Target, a bacterial nucleoside-diphosphate kinase: MINFLPRCEQNNYYKPSFQAYEKTFVMLKPDSFKRSLDGKIMESLKAKNLDVLKQWEGIAPREKLEGNYIQHKNKSFFKEWIDFLLSGKVRALLVGGEDAISEINNLKKSIRSSYAPGEKRFNLIHSSDDADNAKREIKNFFDIEI

Starting design, an 87-residue minibinder: MSEEELEEEELEEIYEELREELKEFFEENGGNKEKAIDLILRYVKKMRPVNDDFEEIVFHIYDILDDILGEDKAFDYMDDLMDRLDQ

Folding the sequences together gives this model.
């Protein structure tokens, strides 16, 4: 009797303890380093209440970049886009926190607005569009299942 | 202010008008790509007297679409825009 009623009632009334904790993929593109904006971008990110869980910096392997954009492999500008990303240093980040996907997407827009809109295909920073893209990009780049 | 700086301000105003109109368009119409491209092309006609760099215009429009729709959908527009503008 106790197990039947209290458990049913408690389950129906119980709220999950965590809401909206998310993980997202962020990449500072080669133009952010060329323009010496990498430090300011990281300052802006760290000012958010978000966690940098993992980072990697260097000339990214071609296959990692192509994997992040695999759905666009057949588009006319794909090679040019990948060649741009290979043109210099990048910094890949695994970022976590409450509403991290939307928080980082808003930060990306603010960064682009603050530092004059770009040159053509050079727009400083990538962030995952949504949770499905974040899962795929993090798995592809960092080999981490979320 | 130099003539180049005035042209740059004019282009920024046109891009900002396009950005606001695309935001409203997508809120009202969802994702009708053909109509969105028609709207974009009207703004490109305003830009060409001020800027002949076709590729620069297209990638700036990509940035606007990325901000509104996300990167995957913005990429889907790019090939169609290039085809329609590359007459």
């Amino acid at each position: 009797m106790i197990n039947f009623l209290p458990r049913c009632e408690q389950n129906n009334y119980y709220k999950p303890s965590f809401q909206a904790y998310e993980k997202t993929f962020v990449m500072l593109k080669p133009d952010s380093f060329k323009r010496s904006l990498d430090g300011k971008i990281m300052e802006s990110l760290k000012a958010k209440n978000l966690d940098v869980l993992k980072q990697w910096e260097g000339i990214a392997p071609r296959e990692k970049l192509e994997g992040n954009y695999i759905q666009h492999k057949n588009k006319s500008f794909f090679k040019e886009w990948i060649d741009f990303l290979l043109s210099g240093k990048v910094r890949a980040l695994l970022v976590g926190g409450e509403d991290a996907i939307s928080e980082i997407n808003n930060l990306k827009k603010s960064i682009r607005s603050s530092y004059a809109p770009g040159e053509k295909r050079f727009n400083l920073i990538h962030s995952s569009d949504d949770a499905d893209n974040a899962k795929r990009e993090i798995k592809n780049f960092f080999d981490i299942e979320i | 202010m130099s003539e180049e700086e005035l042209e740059e301000e004019e282009l920024e105003e046109i891009y900002e008008e396009l950005r606001e109109e695309l935001k409203e368009f997508f809120e009202e119409n969802g994702g009708n790509k053909e109509k969105a491209i028609d709207l974009i092309l009207r703004y490109v006609k305003k830009m060409r007297p001020v800027n002949d760099d076709f590729e620069e215009i297209v990638f700036h429009i990509y940035d606007i679409l990325d901000d509104i729709l996300g990167e995957d959908k913005a990429f889907d527009y790019m090939d169609d825009l290039m085809d329609r503008l590359d007459q």

The site comprised an aromatic patch on the target (Y69, F77, W81), polar loops around H72, K75 and D129, and basic residues including R112 and R121. The binder met it with its third and fourth helices, placing F59, Y62 and F75 against the aromatic rings and acidic side chains around them. All structures and outcomes described here were computed, and none was checked by experiment.

## Variant 1: E55D+D66I

Relative to the starting design, E55D+D66I weakened the predicted association. The shorter D55 lost the salt bridge to target R121, while I66 traded salt bridges with target K108 and R112 for packing against R112. The lost charge pairs were a plausible cause, although the two replacements could not be separated.

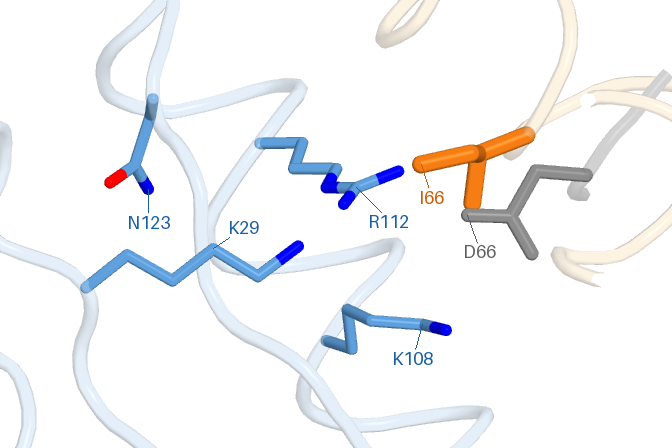
D66I near target K108 and R112, with the old side chain gray, the new one orange and target residues blue. The close-ups each come from a single predicted structure, whose polar contacts are dashed; the text counts only contacts that most of the models share.

## Variant 2: F59V+F75P

After F59V+F75P, the binder was expected to hold on far more loosely than the starting design. No reliable pose emerged. F59 had rested on target W81 and R121, and F75 on Y69, H72, K75, F77 and W81. Both rings were removed, and proline may also have distorted helix 4.

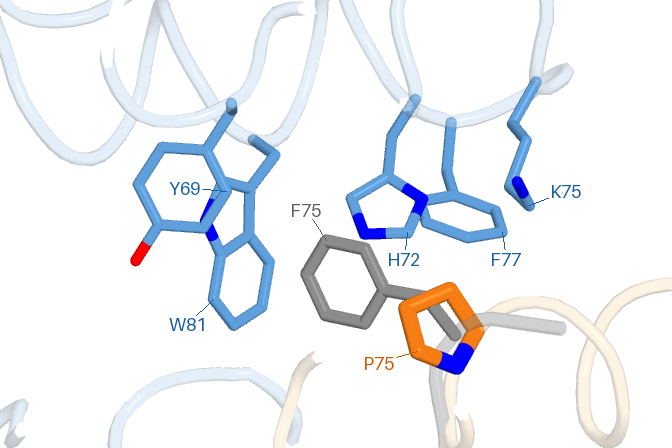
F75P laid onto the earlier pose, with target Y69, H72, F77 and W81.

## Variant 3: D79E

Set against the starting design, D79E showed superior predicted binding and became the current lead. In helix 4, D79 had touched target K75 and hydrogen-bonded to S76. Glutamate kept both contacts, packed against S76 and added a hydrogen bond to its backbone, perhaps fitting this loop more comfortably.

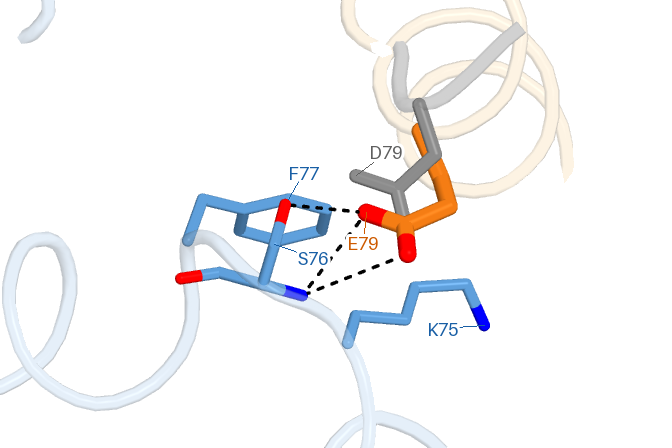
D79E beside target K75, S76 and F77.

## Variant 4: H60W+F75V

H60W+F75V was predicted to be a much worse binder than the current lead. Its placement on the target was uncertain. H60 had made no stable contact, whereas F75 had touched five target residues. Valine was probably too small to substitute for that ring, though the bulky tryptophan could also have interfered.

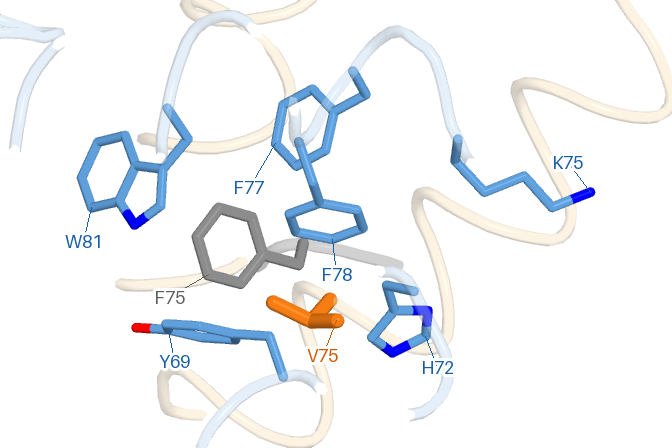
F75V among target Y69, H72, F77 and W81.

## Variant 5: D67W+D72E

In this binder, D67W+D72E sharply reduced predicted binding. W67 lay against target K109 and R112 but lost the backbone hydrogen bond to the former and the salt bridge to the latter. E72 kept hydrogen bonds to target Q71 and H72 and paired with R136, but lost those to N133 and D129. The new contacts apparently did not compensate.

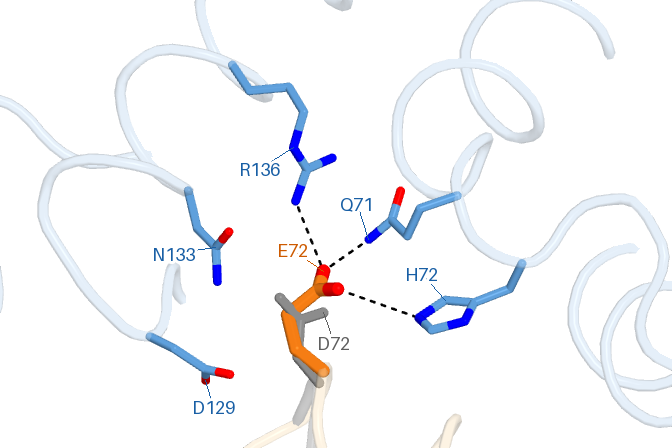
D72E with target Q71, H72, D129, N133 and R136.

## Variant 6: D63G+E79D

The D63G+E79D variant was expected to keep roughly the affinity of the current lead. Glycine gave up the hydrogen bond from D63 to target N123, which bonded to binder D66 instead. D79 reproduced the contacts of E79, so contacts alone did not explain glutamate's earlier advantage. The two replacements may have offset each other.

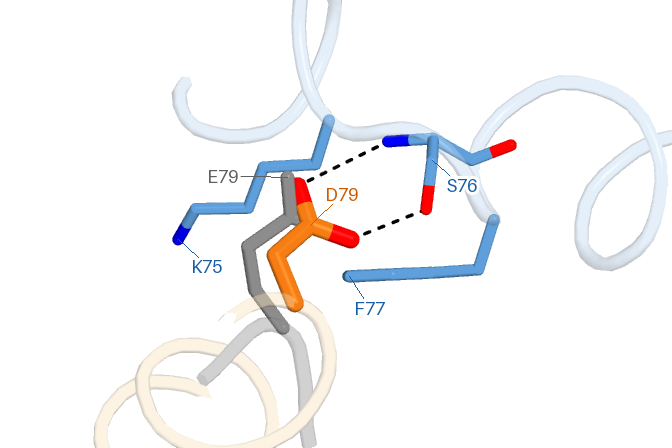
E79D beside target K75, S76 and F77.

## Variant 7: E56D

Relative to the current lead, E56D left the modelled association essentially unchanged. This helix 3 residue exchanged packing on target K120 for a salt bridge with R121. Either acid seemed to suit this basic loop.

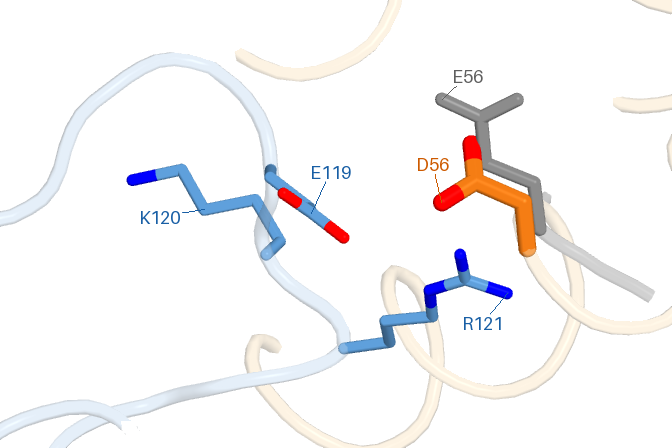
E56D near target E119, K120 and R121.

## Variant 8: Y62F+I68L

After Y62F+I68L, the binder was predicted to hold on more tightly, and both replacements were carried forward. Y62 had packed against target W81; F62 reached F77 as well. Binder V58 and F59 also met F77, and F59 reached F84, although the E55 salt bridge and D63 hydrogen bond to target R121 and N123, respectively, were lost. Removing the hydroxyl may have let helix 3 settle onto the aromatic patch. Position 68 made no lasting target contact, but an indirect contribution remained possible.

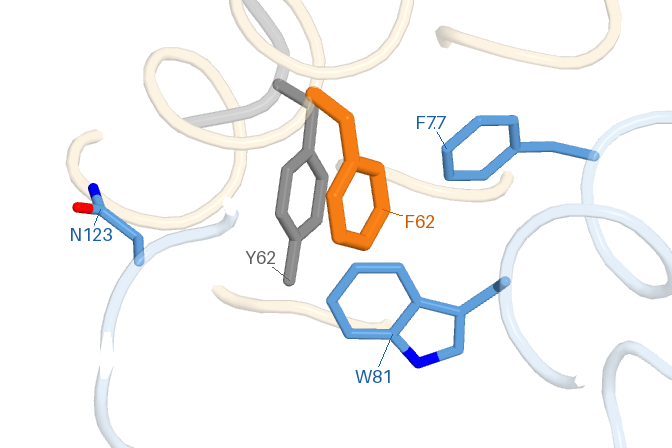
Y62F with target F77, W81 and N123.

## Variant 9: F75E+E79Y

Compared with the current lead, F75E+E79Y showed far inferior predicted binding. The complex could not be modelled with confidence. Glutamate put a charge where F75 had nestled among target Y69, H72, F77 and W81, probably a costly exchange, while tyrosine replaced the acid beside target K75.

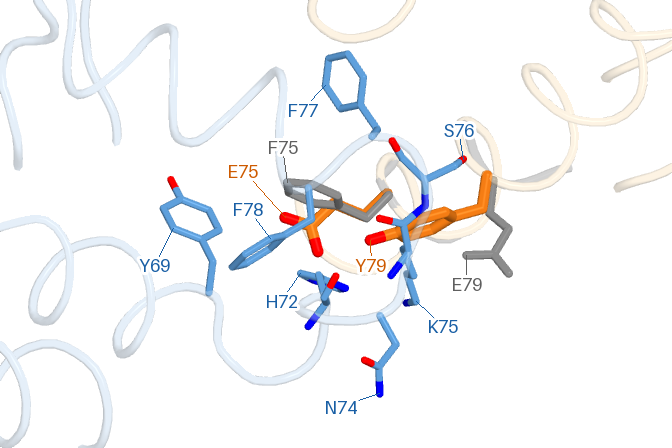
F75E+E79Y laid onto the earlier pose, with target Y69, H72, K75, S76 and F77.

## Variant 10: F59V+F62V

F59V+F62V was modelled as a worse binder than the current lead. F59 had spanned target F77, E80, W81, F84 and F122, whereas V59 touched only R121. V62 lost both F77 and W81. Valine is hydrophobic but short, suggesting that this patch needed the reach and broad face of a ring.

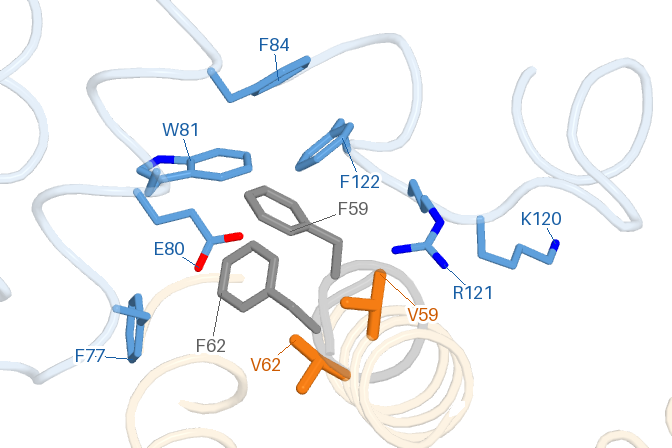
F59V+F62V facing target F77, W81, F84 and R121.

## Variant 11: E55Q

E55Q did not appreciably alter predicted binding. In the current lead, E55 only grazed target E80, and Q55 had no persistent partner. The charge at this edge of helix 3 appeared dispensable by this stage.

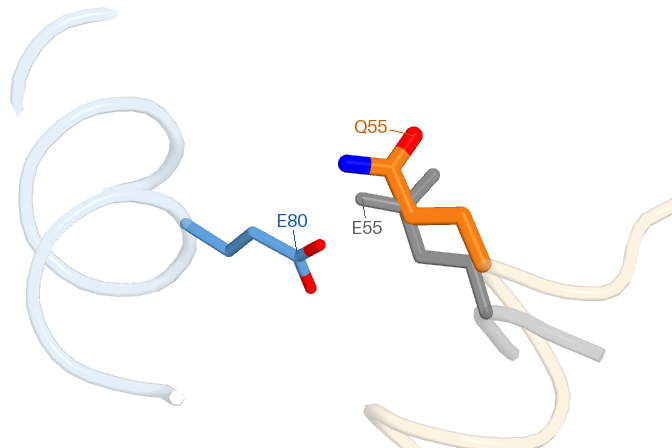
E55Q near target E80.

## Variant 12: E71H

The E71H variant was expected to lose much of the current lead's affinity. At the start of helix 4, E71 had hydrogen-bonded to target Y69 and H126 and made a backbone hydrogen bond with D129. Histidine packed against Y69 and W81 but kept none of these bonds, and binder F75 lost contact with Y69. This single replacement suggested that the carboxylate anchored the helix.

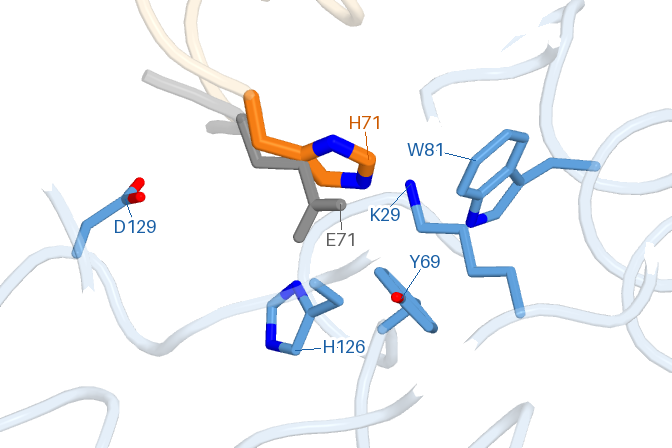
E71H with target Y69, W81, H126 and D129.

## Variant 13: D66N+E71S

Relative to the current lead, D66N+E71S greatly weakened the predicted association. No dependable pose was obtained. Asparagine lacked the charge with which D66 had paired with target R112, and serine was probably too short to bridge target Y69 and H126 as E71 had.

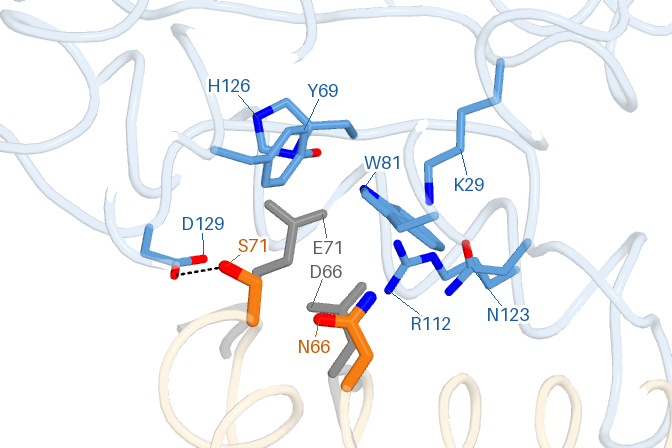
D66N+E71S with target Y69, R112, H126 and D129.

## Variant 14: G70D+E71L

After G70D+E71L, the modelled binder held on more loosely than the current lead. In the loop before helix 4, G70 had brushed target D129, and D70 found no steady partner. L71 packed against target Y69 and W81 without glutamate's hydrogen bonds, again suggesting that packing was a poor substitute here.

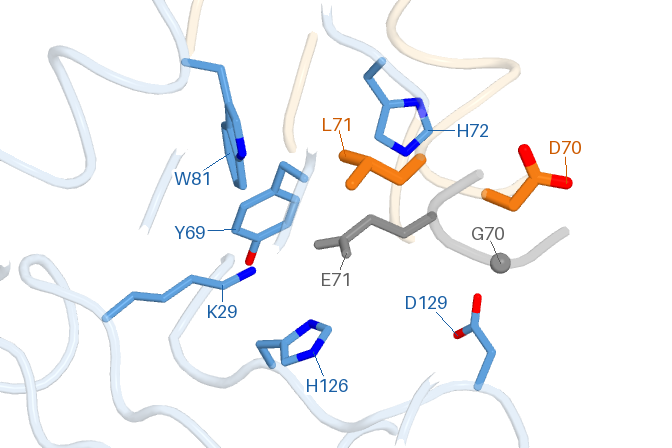
G70D+E71L with target Y69, W81, H126 and D129.

## Variant 15: Y15I+D63G

Set against the current lead, Y15I+D63G showed superior predicted binding and took its place. D63 had contacted target F122 and N123; G63 made a backbone hydrogen bond with N123, and binder D66 also bonded to N123. Position 15, in helix 1, stayed off the target, but neighboring E16 gained a salt bridge with target K120. Glycine may have allowed a closer approach, although neither replacement was tested alone.

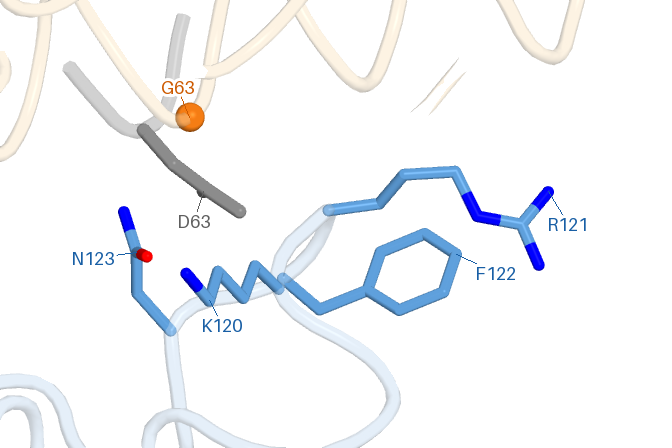
D63G beside target K120, R121, F122 and N123.

## Variant 16: H60N+I64V

H60N+I64V was predicted to be a worse binder than the current lead. H60 now packed against target R121, and N60 kept that contact while adding a hydrogen bond to its backbone. Position 64 had no regular target contact with either side chain. The loss of the bond between binder G63 and target N123 hinted at a shift in helix 3.

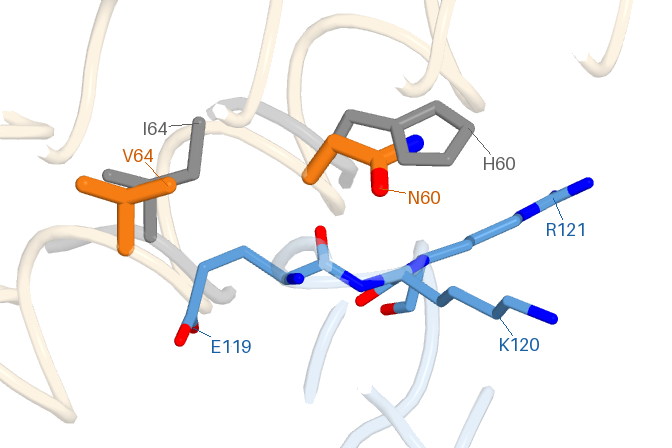
H60N+I64V near target E119, K120 and R121.

## Variant 17: E71W+E79H

In this binder, E71W+E79H severely reduced predicted binding. The pose was left in doubt. Tryptophan removed the carboxylate that had linked target Y69 and H126 and may have crowded them, while histidine replaced the glutamate bonded to target S76.

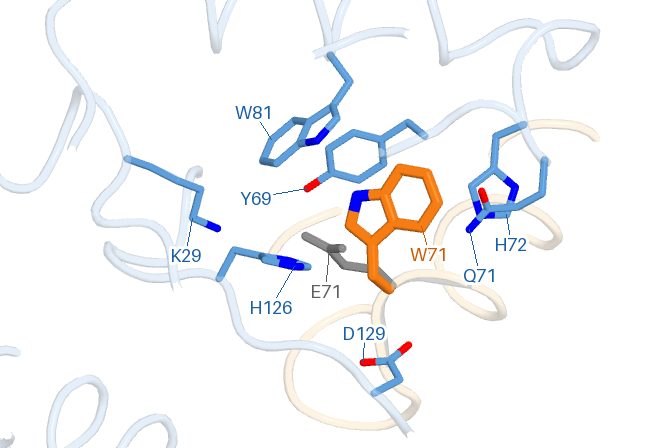
E71W laid onto the earlier pose, with target Y69, W81, H126 and D129.

## Variant 18: L41V+I64V

The L41V+I64V variant was expected to retain about the same affinity as the current lead. Position 41, in helix 2, remained out of contact, while V64 picked up packing against target K120. Trimming these two aliphatic side chains appeared to be tolerated.

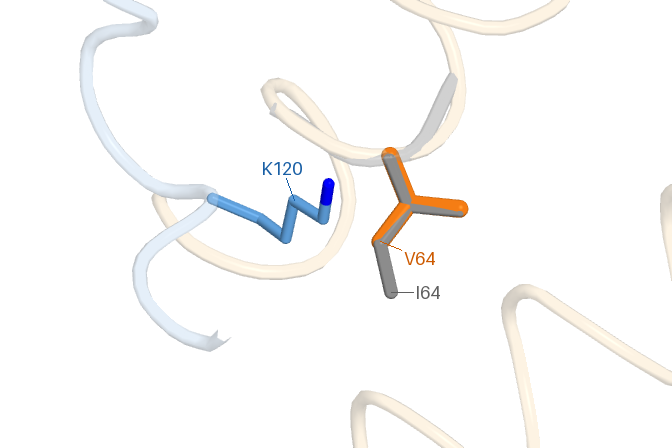
I64V beside target K120.

## Variant 19: H60N

Relative to the current lead, H60N weakened the predicted association. Asparagine still packed against target R121 and hydrogen-bonded to the backbone of K120 and R121, but binder D66 lost its bond to target N123, and binder E71 its packing on H126. Local gains may have cost contacts elsewhere. The result also suggested that H60N accounted for the decline in variant 16.

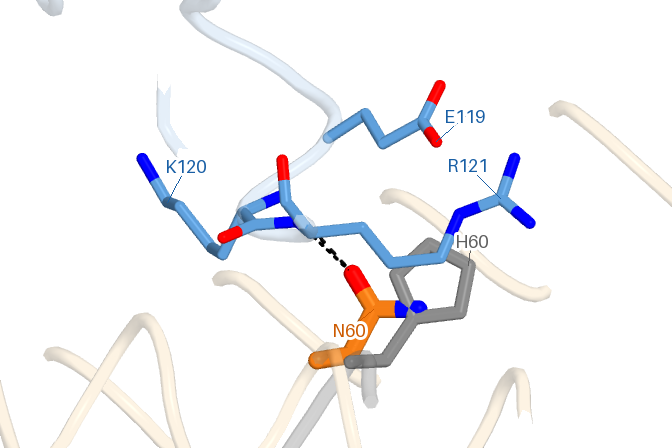
H60N near target E119, K120 and R121.

## The design and its target

The best design was variant 15, which carried Y15I+Y62F+D63G+I68L+D79E. It was predicted to bind far better than the starting design, with a confidently modelled interface.

Final sequence: MSEEELEEEELEEIIEELREELKEFFEENGGNKEKAIDLILRYVKKMRPVNDDFEEIVFHIFGILDDLLGEDKAFDYMEDLMDRLDQ

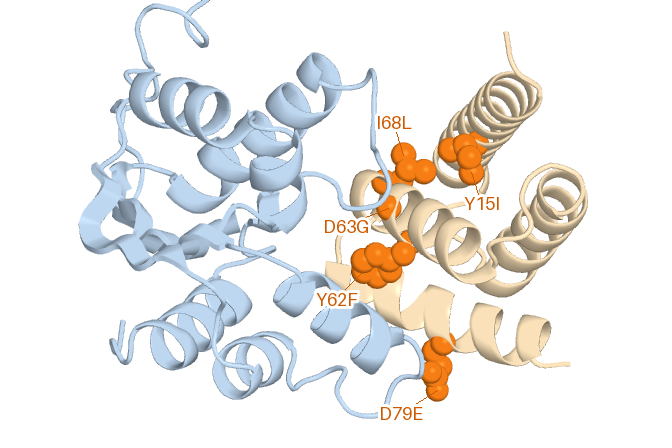
The final complex, with the target pale blue, the binder pale orange and side chains that differ from the start shown as orange spheres.

The predictions favored an aromatic center, with binder F59, F62 and F75 covering the patch around target F77 and W81. Every variant that removed a ring from these positions fared worse, although each carried two replacements. The clearest polar requirement was glutamate at binder position 71, hydrogen-bonded to target Y69 and H126; no variant with histidine, serine, leucine or tryptophan there matched it.

Around this center, the predictions favored keeping binder D66 and D67 opposite target R112, and D72 against target Q71, H72 and N133, though these were only tested in paired replacements. Glutamate was preferred to aspartate at binder position 79, beside target S76, and histidine to asparagine at 60, beside R121. Glycine at 63 suited the N123 loop in the company of I15, while positions 55 and 56 accepted conservative changes. The changes to avoid were shrinking or charging the central rings and trading the anchoring acids for hydrophobic bulk.